Editing a nanobody against a DUF2625 domain-containing protein

The surface this nanobody covers on its target, a DUF2625 domain-containing protein from Eubacteriales, spans strands, loops and parts of helices. It mixes acidic side chains with aromatic and aliphatic ones and a lysine. All structures and effects on binding described here come from computer prediction, not from laboratory tests.

Target sequence: MKSEMLLKELNIKENVWFFKDTDNKIIEDFKNKYDMFKDKFFYDQFINSGGFIVDNWIRIYGCGILNVVEKNILYNKDNYVDILIGEDILGGLFALKNEYVYYYAPDSNEWENLEIYYTQFLNWILNSPDNVNKFYQYFRWNNWKKDCKNIKITEGILFYPLLQFEYDIEKRSKKVISIDELIRLNLRL

Starting nanobody sequence: DVQLVESGGGLVQPGGSLRLSCAASGRTLSTFIMGWFRQAPGKAREFVVAISRGGRTKDAVSLEGRFTISRDNAKNTVYLQINSLRPEDTAVYYCASNDHYYLRYVSDPDMYDYWGQGTLVTVSS

In silico complex, binder last:
Amino acid sequence: MKSEMLLKELNIKENVWFFKDTDNKIIEDFKNKYDMFKDKFFYDQFINSGGFIVDNWIRIYGCGILNVVEKNILYNKDNYVDILIGEDILGGLFALKNEYVYYYAPDSNEWENLEIYYTQFLNWILNSPDNVNKFYQYFRWNNWKKDCKNIKITEGILFYPLLQFEYDIEKRSKKVISIDELIRLNLRL
Amino acid sequence: DVQLVESGGGLVQPGGSLRLSCAASGRTLSTFIMGWFRQAPGKAREFVVAISRGGRTKDAVSLEGRFTISRDNAKNTVYLQINSLRPEDTAVYYCASNDHYYLRYVSDPDMYDYWGQGTLVTVSS
Repeated sequence: MKSEMLLKELNIKENVWFFKDTDNKIIEDFKNKYDMFKDKFFYDQFINSGGFIVDNWIRIYGCGILNVVEKNILYNKDNYVDILIGEDILGGLFALKNEYVYYYAPDSNEWENLEIYYTQFLNWILNSPDNVNKFYQYFRWNNWKKDCKNIKITEGILFYPLLQFEYDIEKRSKKVISIDELIRLNLRL
Repeated sequence: DVQLVESGGGLVQPGGSLRLSCAASGRTLSTFIMGWFRQAPGKAREFVVAISRGGRTKDAVSLEGRFTISRDNAKNTVYLQINSLRPEDTAVYYCASNDHYYLRYVSDPDMYDYWGQGTLVTVSS
């Protein structure tokens, strides 16, 4: 199992909420749809995990409660990316396209190539909190860690003014809504 | 830590060309976004051009494509090619670096962690 060391690490990290349980139907659907990736690290990880959440902010999908198959059916209908791999509480999306990690930015409403591979992305989100803070510099408010502790895995935060408008993050109003409603809003679905 | 040293500045005539260099030490530039900024006397520092890890570039639209960034990872060096020089291009030019992962914020000097000391370009008639 290529992902064994990662899964053991996820199980002990204090800032990670790891969902170990998988669903056999989701695994079967995933294998049928993504067989072309069967030798990739992320494939092995996804069939052996239900997903995980870092700092109550970034959610990485799997074959369980953070259902990768469902998210891709809903939000990758045109197959612009190869596979959606995660989301954040802003309703941004992470994906793989031609082996690179892409980010759908809720402030620009565009896919942006991060020019890193999946394993580099994992190391970044798990081991580089200062760089993650810089990535989210204009969208993380002073009290974000405390506020995000109460956000359910099915929820995200809608800001007003909307993130595409320049505004001080500390002065925006915030509303907890369904993550799926937020993703649909950002994708204009 | 990264240390950046610019060179290649000097006095040039309008319409001429100049190539600035930014040599890095301490870490390999291939993992960084690199940018060029400039500051004219009495003006705020302004964005010129940036290059991603993979070679994608973003430039300031007001500069009309006269400024081209390139990188040579083998020499750990970034270049700024300045063409069709004008008197208003007179400024101190700064190289900057950041391990940020995409080009969206590259025009904001606050996104760059490491800065060189600058090299003066003077364009005089």

Residues are numbered sequentially along each chain, not by an antibody scheme. At the start, the binder's CDR2 loop hydrogen-bonds to target E115. Its CDR3 loop covers target L114, I116, W124, F135 and Y138 and forms salt bridges with target D107, E112 and K134. Every edit is to the binder, and each mutant is made from and compared with the reference, the best design up to that point.

Mutant 1. D99E/Y102A, both in CDR3, is predicted to improve binding. Binder Y102 lay across target E112, L114 and F135, whereas alanine keeps only F135. The backbone of neighboring L103 now hydrogen-bonds to target E112, perhaps because the ring's removal lets the loop settle. Position 99 loses its faint contact with target N131 and K134. The edits cannot be credited separately, and both enter the reference.

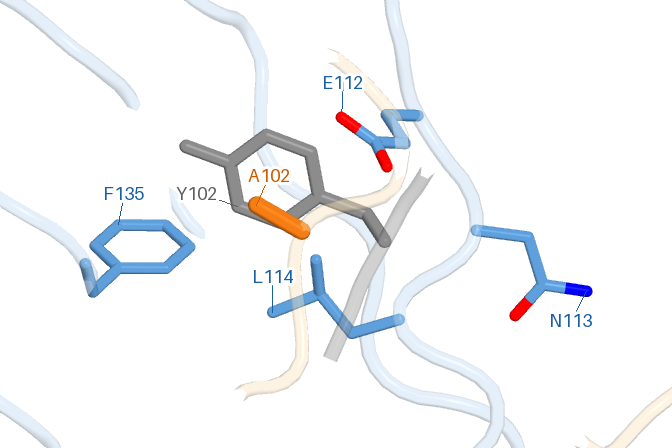
Y102A beside target E112, L114 and F135, with the old side chain gray, the new one orange and target residues blue, as in all close-ups. Only one of the repeated predictions is pictured each time, with dashes for its possible hydrogen bonds; the text goes by what most predictions agree on, which may be fewer bonds.

Mutant 2. With S52N/L103K, predicted affinity is far lower. In the reference, S52 of CDR2 hydrogen-bonds to target E115, and the backbone of L103 in CDR3 to target E112. The model cannot place the mutant reliably, so there are no new contacts to interpret and either edit could be responsible. Both are dropped.

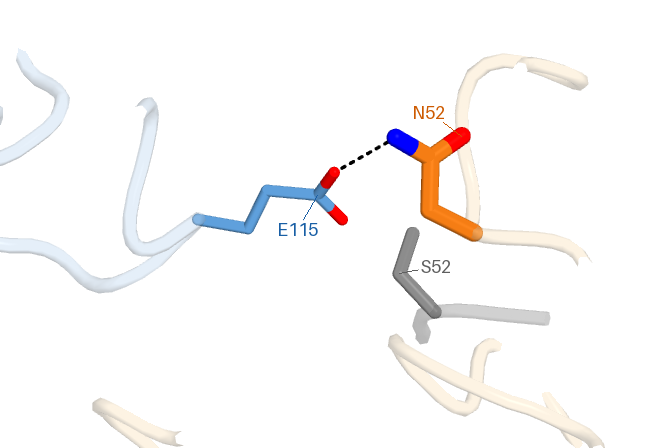
S52N next to target E115.

Mutant 3. Y101L/D108R, in CDR3, is expected to enhance affinity. Binder Y101 rested on target I116 and W124, while leucine makes no lasting contact in this model. Arginine at 108 leans on target Y138 where aspartate hydrogen-bonded to it, and binder D110 gains hydrogen bonds to target Q137 and Y138. Replacing a negative charge with a positive one may suit this acidic surface. The pair is carried forward.

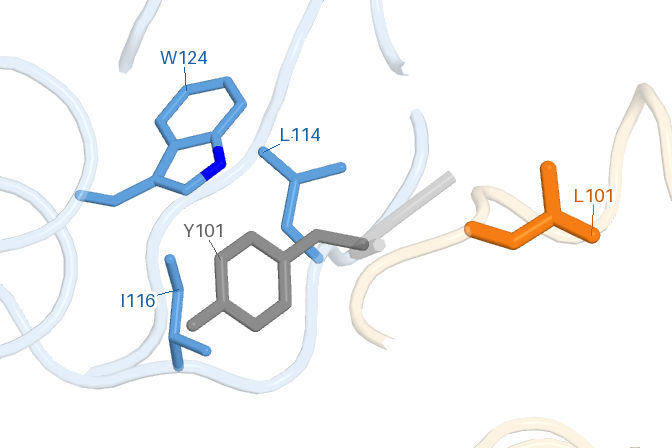
Y101L with target L114, I116 and W124.

Mutant 4. A102Y/R108D restores two starting residues and is less likely to bind, by the model. The tyrosine presses on target E112 and F135, and the aspartate recovers its hydrogen bond to target Y138. However, binder R104 loses contact with target Y103 and A105, and binder D110 with target Q137. Local gains apparently come at the neighbors' expense, and the reference stands.

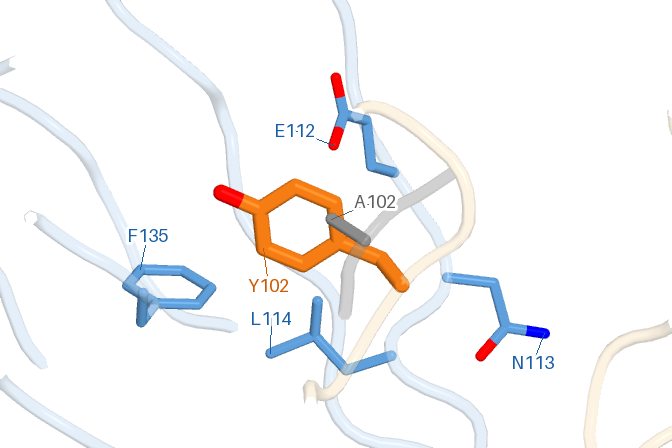
A102Y among target E112, N113, L114 and F135.

Mutant 5. R108S/M111F leaves predicted affinity about the same. In CDR3, serine gives up arginine's contact with target Y138, and phenylalanine only grazes target Q137 and Y138, where methionine fitted closely. Binder D110 loses its hydrogen bonds to those residues, but R56 in CDR2 gains a salt bridge with target E112, which may compensate. Neither edit is kept.

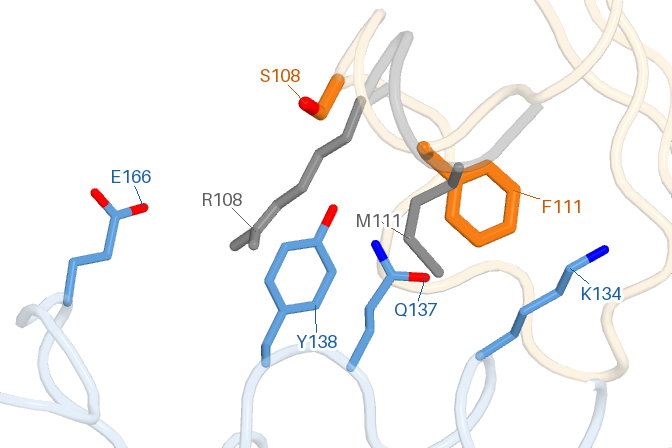
M111F and R108S with target K134, Q137, Y138 and E166.

Mutant 6. Predicted affinity is higher with Y105F alone. Removing this CDR3 hydroxyl costs a hydrogen bond to target D107, but the ring stays against target Y138 and F139 and also touches D107. Binder H100 gains a hydrogen bond to the backbone of target F135, and binder R104 adds contact with target D107. In this setting the ring seems to matter more than the hydroxyl. This becomes the reference.

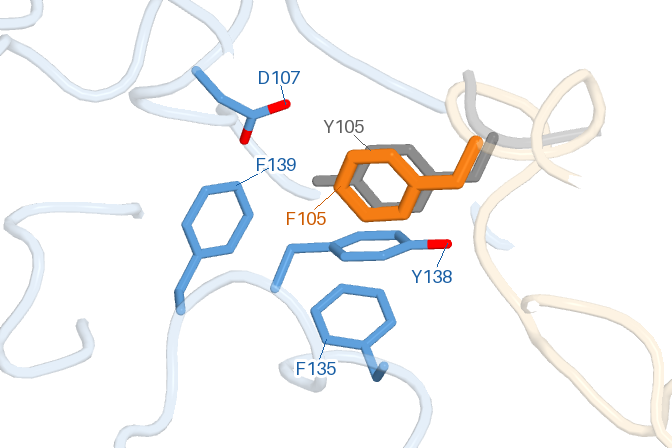
Y105F beside target D107, F135, Y138 and F139.

Mutant 7. L103G/F105L, in CDR3, is predicted to impair binding. Leucine at 105 leaves the ring's site by target Y138 and F139 and merely brushes target E112, while the backbone at 103 switches partners from target E112 to L114. The nanobody shifts, and its H100 loses target K134 and F135. A more flexible backbone, the missing ring or both may unseat the loop. The edits are discarded.

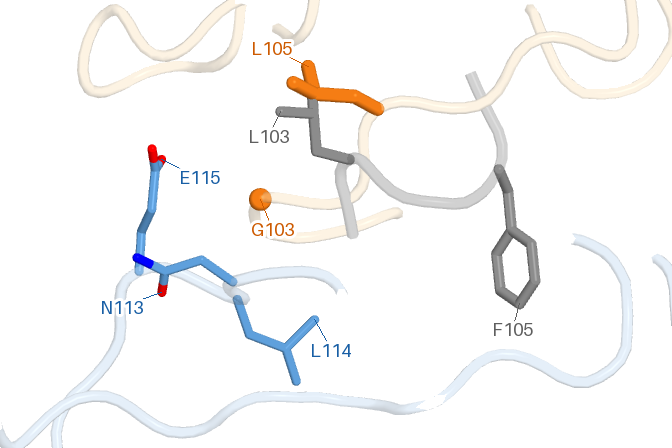
F105L and L103G near target N113, L114 and E115, with the old binder superimposed on the new pose.

Mutant 8. A102L/R108S is expected to reduce affinity sharply. Leucine touches target F135, as alanine did, without gaining a partner. Serine forfeits the salt bridge that binder R108 makes with target E166 in this reference, and binder H100 loses its hold on target K134 and F135. R108S was tolerated in mutant 5, which casts suspicion on leucine, although that earlier reference showed no E166 bridge to lose. Nothing is carried forward.

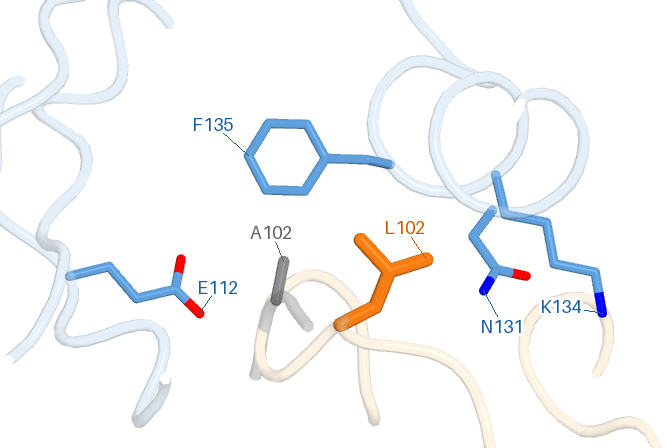
A102L with target E112, N131, K134 and F135.

Mutant 9. The CDR3 triple A102R/R104Y/M111W is more likely to bind, by the model. Arginine at 102 takes over the salt bridges to target D107 and E112 from position 104, while lying against target Y103 and F135. Its long chain and charged tip plausibly suit a site both aromatic and acidic. The new Y104 touches target S108 and hydrogen-bonds through its backbone to target E112, and tryptophan keeps methionine's contact with target Q137 and Y138. All three edits join the reference, their separate shares unknown.

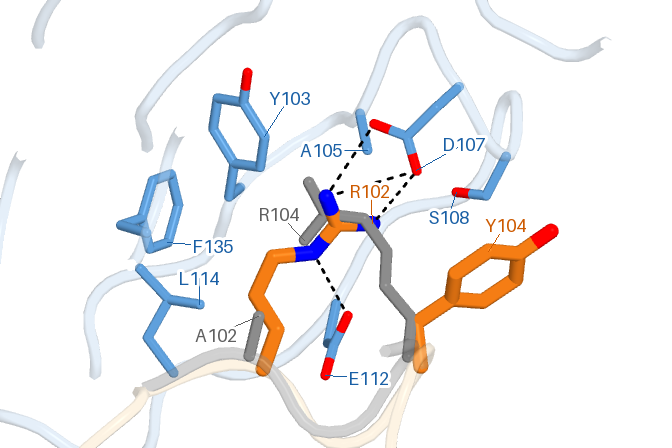
R104Y and A102R among target Y103, A105, D107, S108, E112 and F135.

Mutant 10. L103F/F105Y has no clear effect on predicted binding. Position 103 keeps its backbone hydrogen bond to target E112, an interaction that needs no particular side chain. Tyrosine at 105 regains the hydrogen bond to target D107 but loses target F139, possibly an even trade. The reference is unchanged.

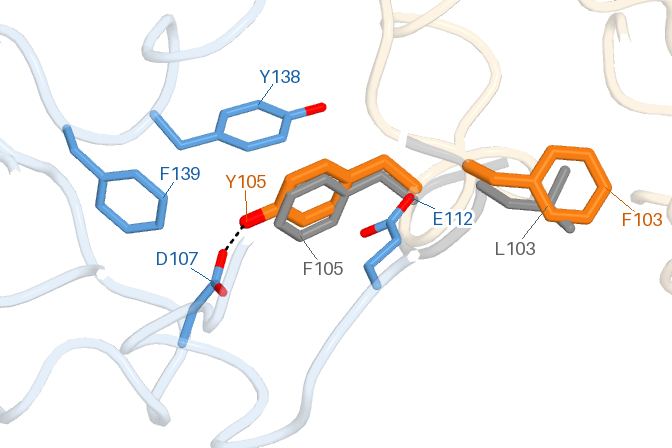
F105Y and L103F with target D107, E112, Y138 and F139.

Mutant 11. F105Y/V106A is predicted to improve binding. The tyrosine makes the same trade as in mutant 10, and neither residue at 106 holds a contact with the target. Elsewhere, binder N98 and the E99 backbone gain hydrogen bonds to target K134, and binder R56 meets target N113, while binder R108 and D110 leave target Y138. Since F105Y brought no gain when paired with L103F, the smaller residue at 106 may help by reshaping CDR3. Both edits are kept.

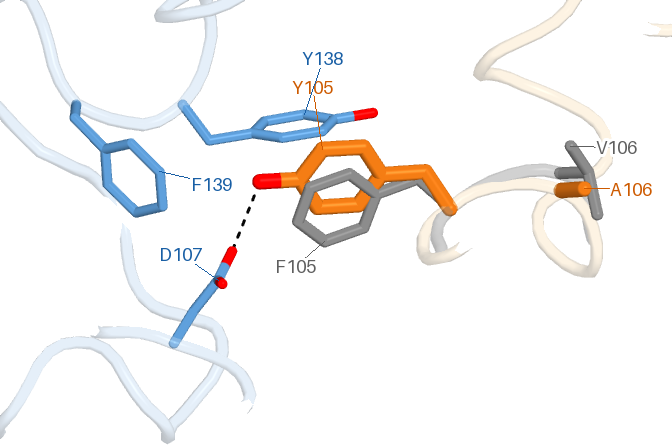
F105Y and V106A near target D107, Y138 and F139.

Mutant 12. Predicted affinity is lower for R56N/R108K. In CDR2, R56 forms salt bridges with target E112 and E115 and hydrogen-bonds to the backbone of target N113. The shorter, neutral asparagine manages only a hydrogen bond to E115. Lysine at 108 preserves the bridge to target E166, so position 56 is the likelier cause, though binder N98 and E99 also release target K134. The mutant is set aside.

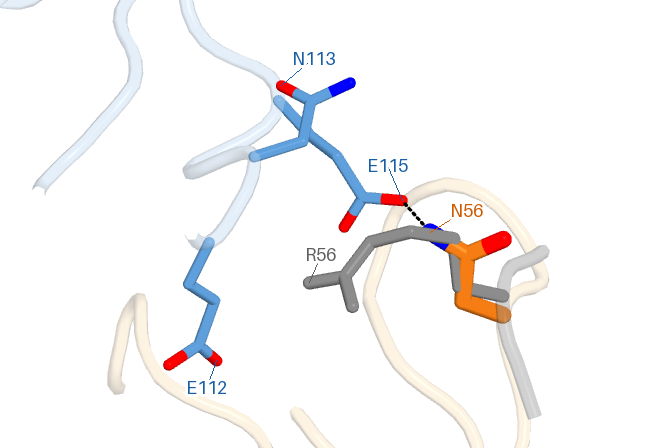
R56N facing target E112, N113 and E115.

Mutant 13. S52Y/R53Y/G54V, all in CDR2, is far less likely to bind, by the model. Binder S52 and the G54 backbone hydrogen-bonded to target E115; tyrosine and valine simply rest against it, and Y53 loses the contact arginine had there. Binder R56 also loses its bridge to target E112. Bulky groups probably cover the E115 carboxylate without satisfying it. The reference keeps its CDR2.

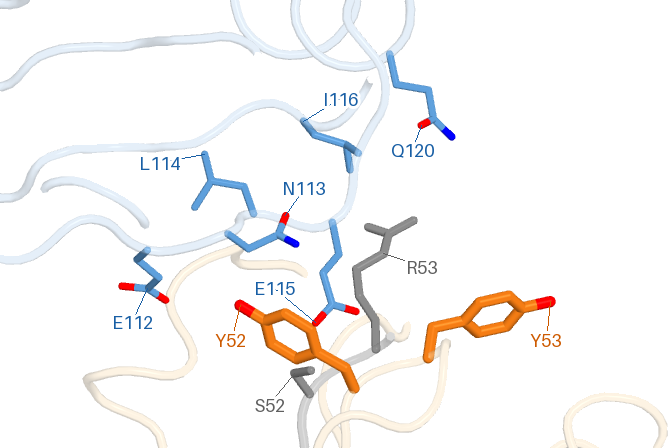
S52Y and R53Y near target E112, N113, L114, E115, I116 and Q120.

Mutant 14. R53N/R102Y is expected to reduce affinity greatly. Asparagine in CDR2 hardly reaches target E115, which arginine lay against. Tyrosine in CDR3 still contacts target E112 and F135 and hydrogen-bonds to target D107 and S108, but cannot replace the salt bridges to D107 and E112. Each edit removes a positive charge near acidic residues, a likely reason for the loss. Neither is adopted.

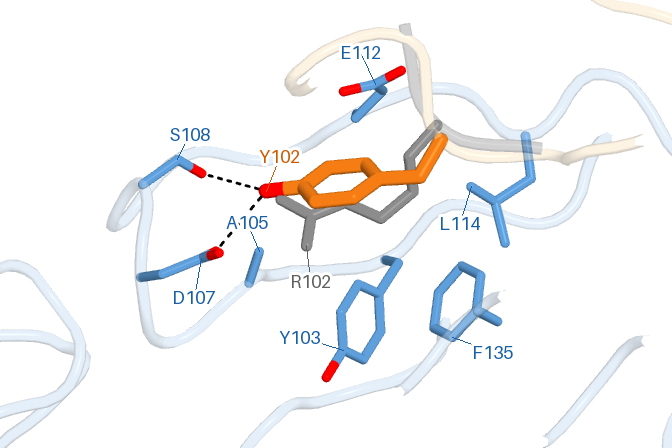
R102Y among target Y103, A105, D107, S108, E112 and F135.

Mutant 15. H100L/W111Y, in CDR3, is predicted to impair binding. Histidine hydrogen-bonded to the backbone of target K134 and touched target F135; leucine, with no polar side-chain atoms, keeps only a close contact with K134. Tyrosine at 111 skims target Y138, where tryptophan sat firmly, and binder N98 and E99 lose their bonds to target K134. This side of the interface appears to loosen, and the reference stays.

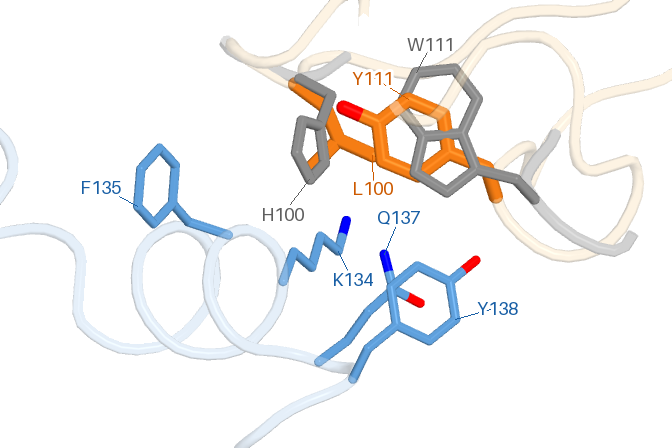
H100L and W111Y beside target K134, F135, Q137 and Y138.

Mutant 16. For R102L/R108S, predicted affinity is much lower. Leucine fits against target E112, L114 and F135 but offers no charge to target D107 or E112. Serine hydrogen-bonds to target Y138 in place of arginine's salt bridge with target E166. As in mutant 14, the new contacts seem a poor substitute for charge pairing. Both edits are rejected.

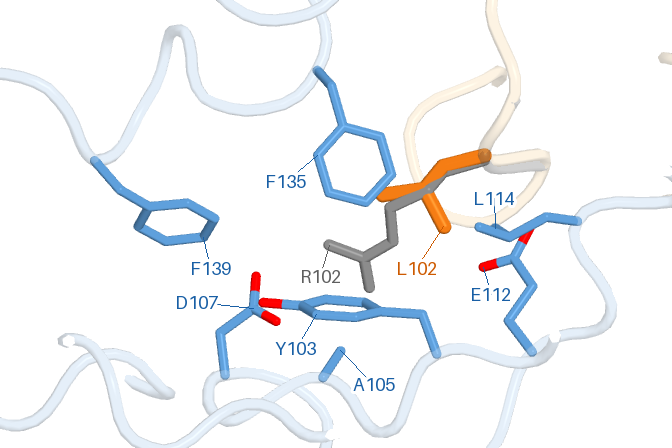
R102L with target Y103, A105, D107, E112, L114 and F135.

Mutant 17. G54K/R102F is predicted to impair binding severely. Lysine in CDR2 retains the backbone hydrogen bond to target E115 and adds side-chain contact. Phenylalanine keeps arginine's neighbors, target Y103, E112 and F135, but none of its salt bridges. That loss is the more evident explanation, although replacing glycine could also strain CDR2. The reference is retained.

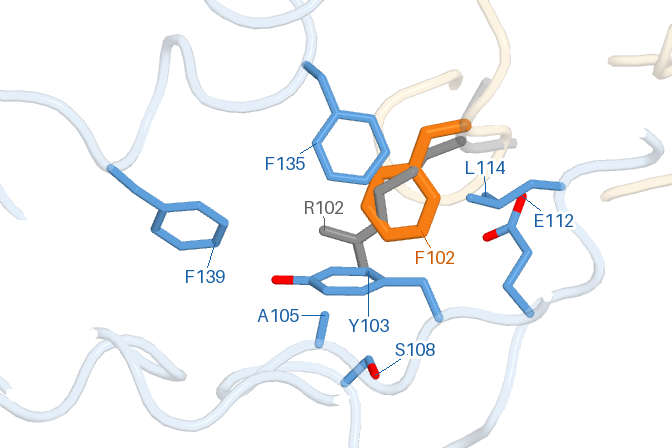
R102F amid target Y103, A105, S108, E112, F135 and F139.

Mutant 18. R56K/L101M/R102K is expected to reduce affinity by a wide margin. Methionine occupies the patch that L101 fills in this reference: target L114, I116, W124 and F135. The lysines keep the charge yet lose the salt bridges, with K56 scarcely meeting target E115 and K102 only touching target E112 and F135. Binder N98, E99 and H100 also lose hydrogen bonds to target K134. Arginine's longer reach and broad guanidinium group probably matter beyond charge. These edits are not kept.

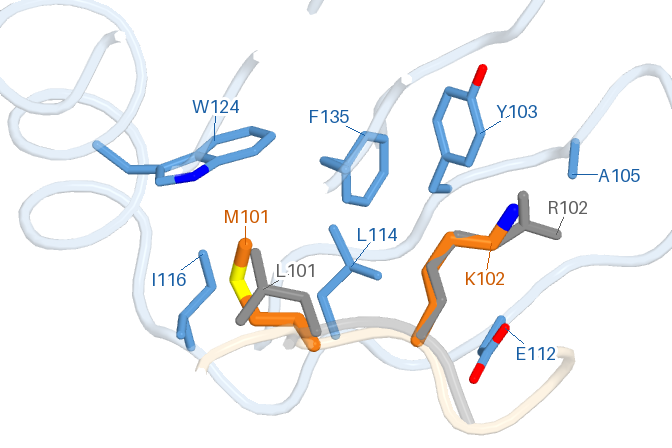
R102K and L101M with target Y103, E112, L114, I116, W124 and F135.

The best design overall is mutant 11, which differs from the start by D99E/Y101L/Y102R/R104Y/V106A/D108R/M111W. Its predicted affinity is far higher than that of the starting nanobody, and its interface is modelled with confidence.

Final nanobody sequence: DVQLVESGGGLVQPGGSLRLSCAASGRTLSTFIMGWFRQAPGKAREFVVAISRGGRTKDAVSLEGRFTISRDNAKNTVYLQINSLRPEDTAVYYCASNEHLRLYYASRPDWYDYWGQGTLVTVSS

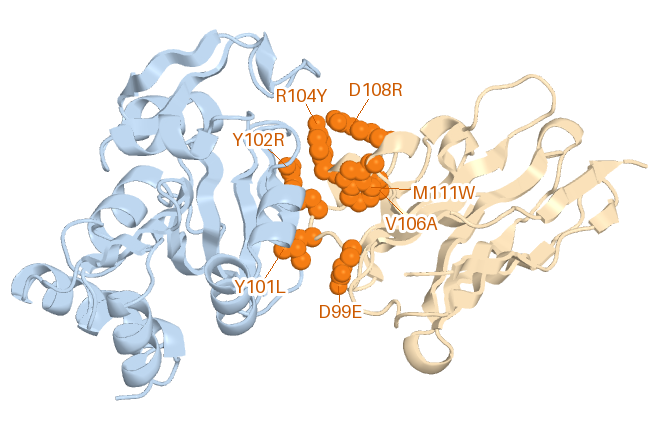
The whole final complex, with the target pale blue, the binder pale orange and side chains that differ from the start as orange spheres.

What does this target want from a binder? The predictions chiefly favor arginines facing its acidic residues: binder R102 toward target D107 and E112, and binder R56 toward target E112 and E115. Binder R108 pairs with target E166, though lysine can make that bridge too. Around target E115, they favor small residues that donate hydrogen bonds, as binder S52 and G54 do, with R53 alongside.

The rest of the modelled interface rests on CDR3. Leucine at 101 covers the hydrophobic patch around target I116 and W124, and the backbone at 103 and 104 binds target E112. An aromatic ring at 105, either tyrosine or phenylalanine depending on its neighbors, joins binder W111 against target Y138. Binder N98, E99, H100 and D113 hold target K134 through polar contacts, and alanine at 106 may help indirectly.

The predictions argue against bulk in place of binder S52 and G54, large neutral residues at 102, lysine in place of R56 and R102, and leucine at 100 or 105. Most of these edits were made in combination, so the evidence is firmest where a pattern recurs, as it does for arginine at 102.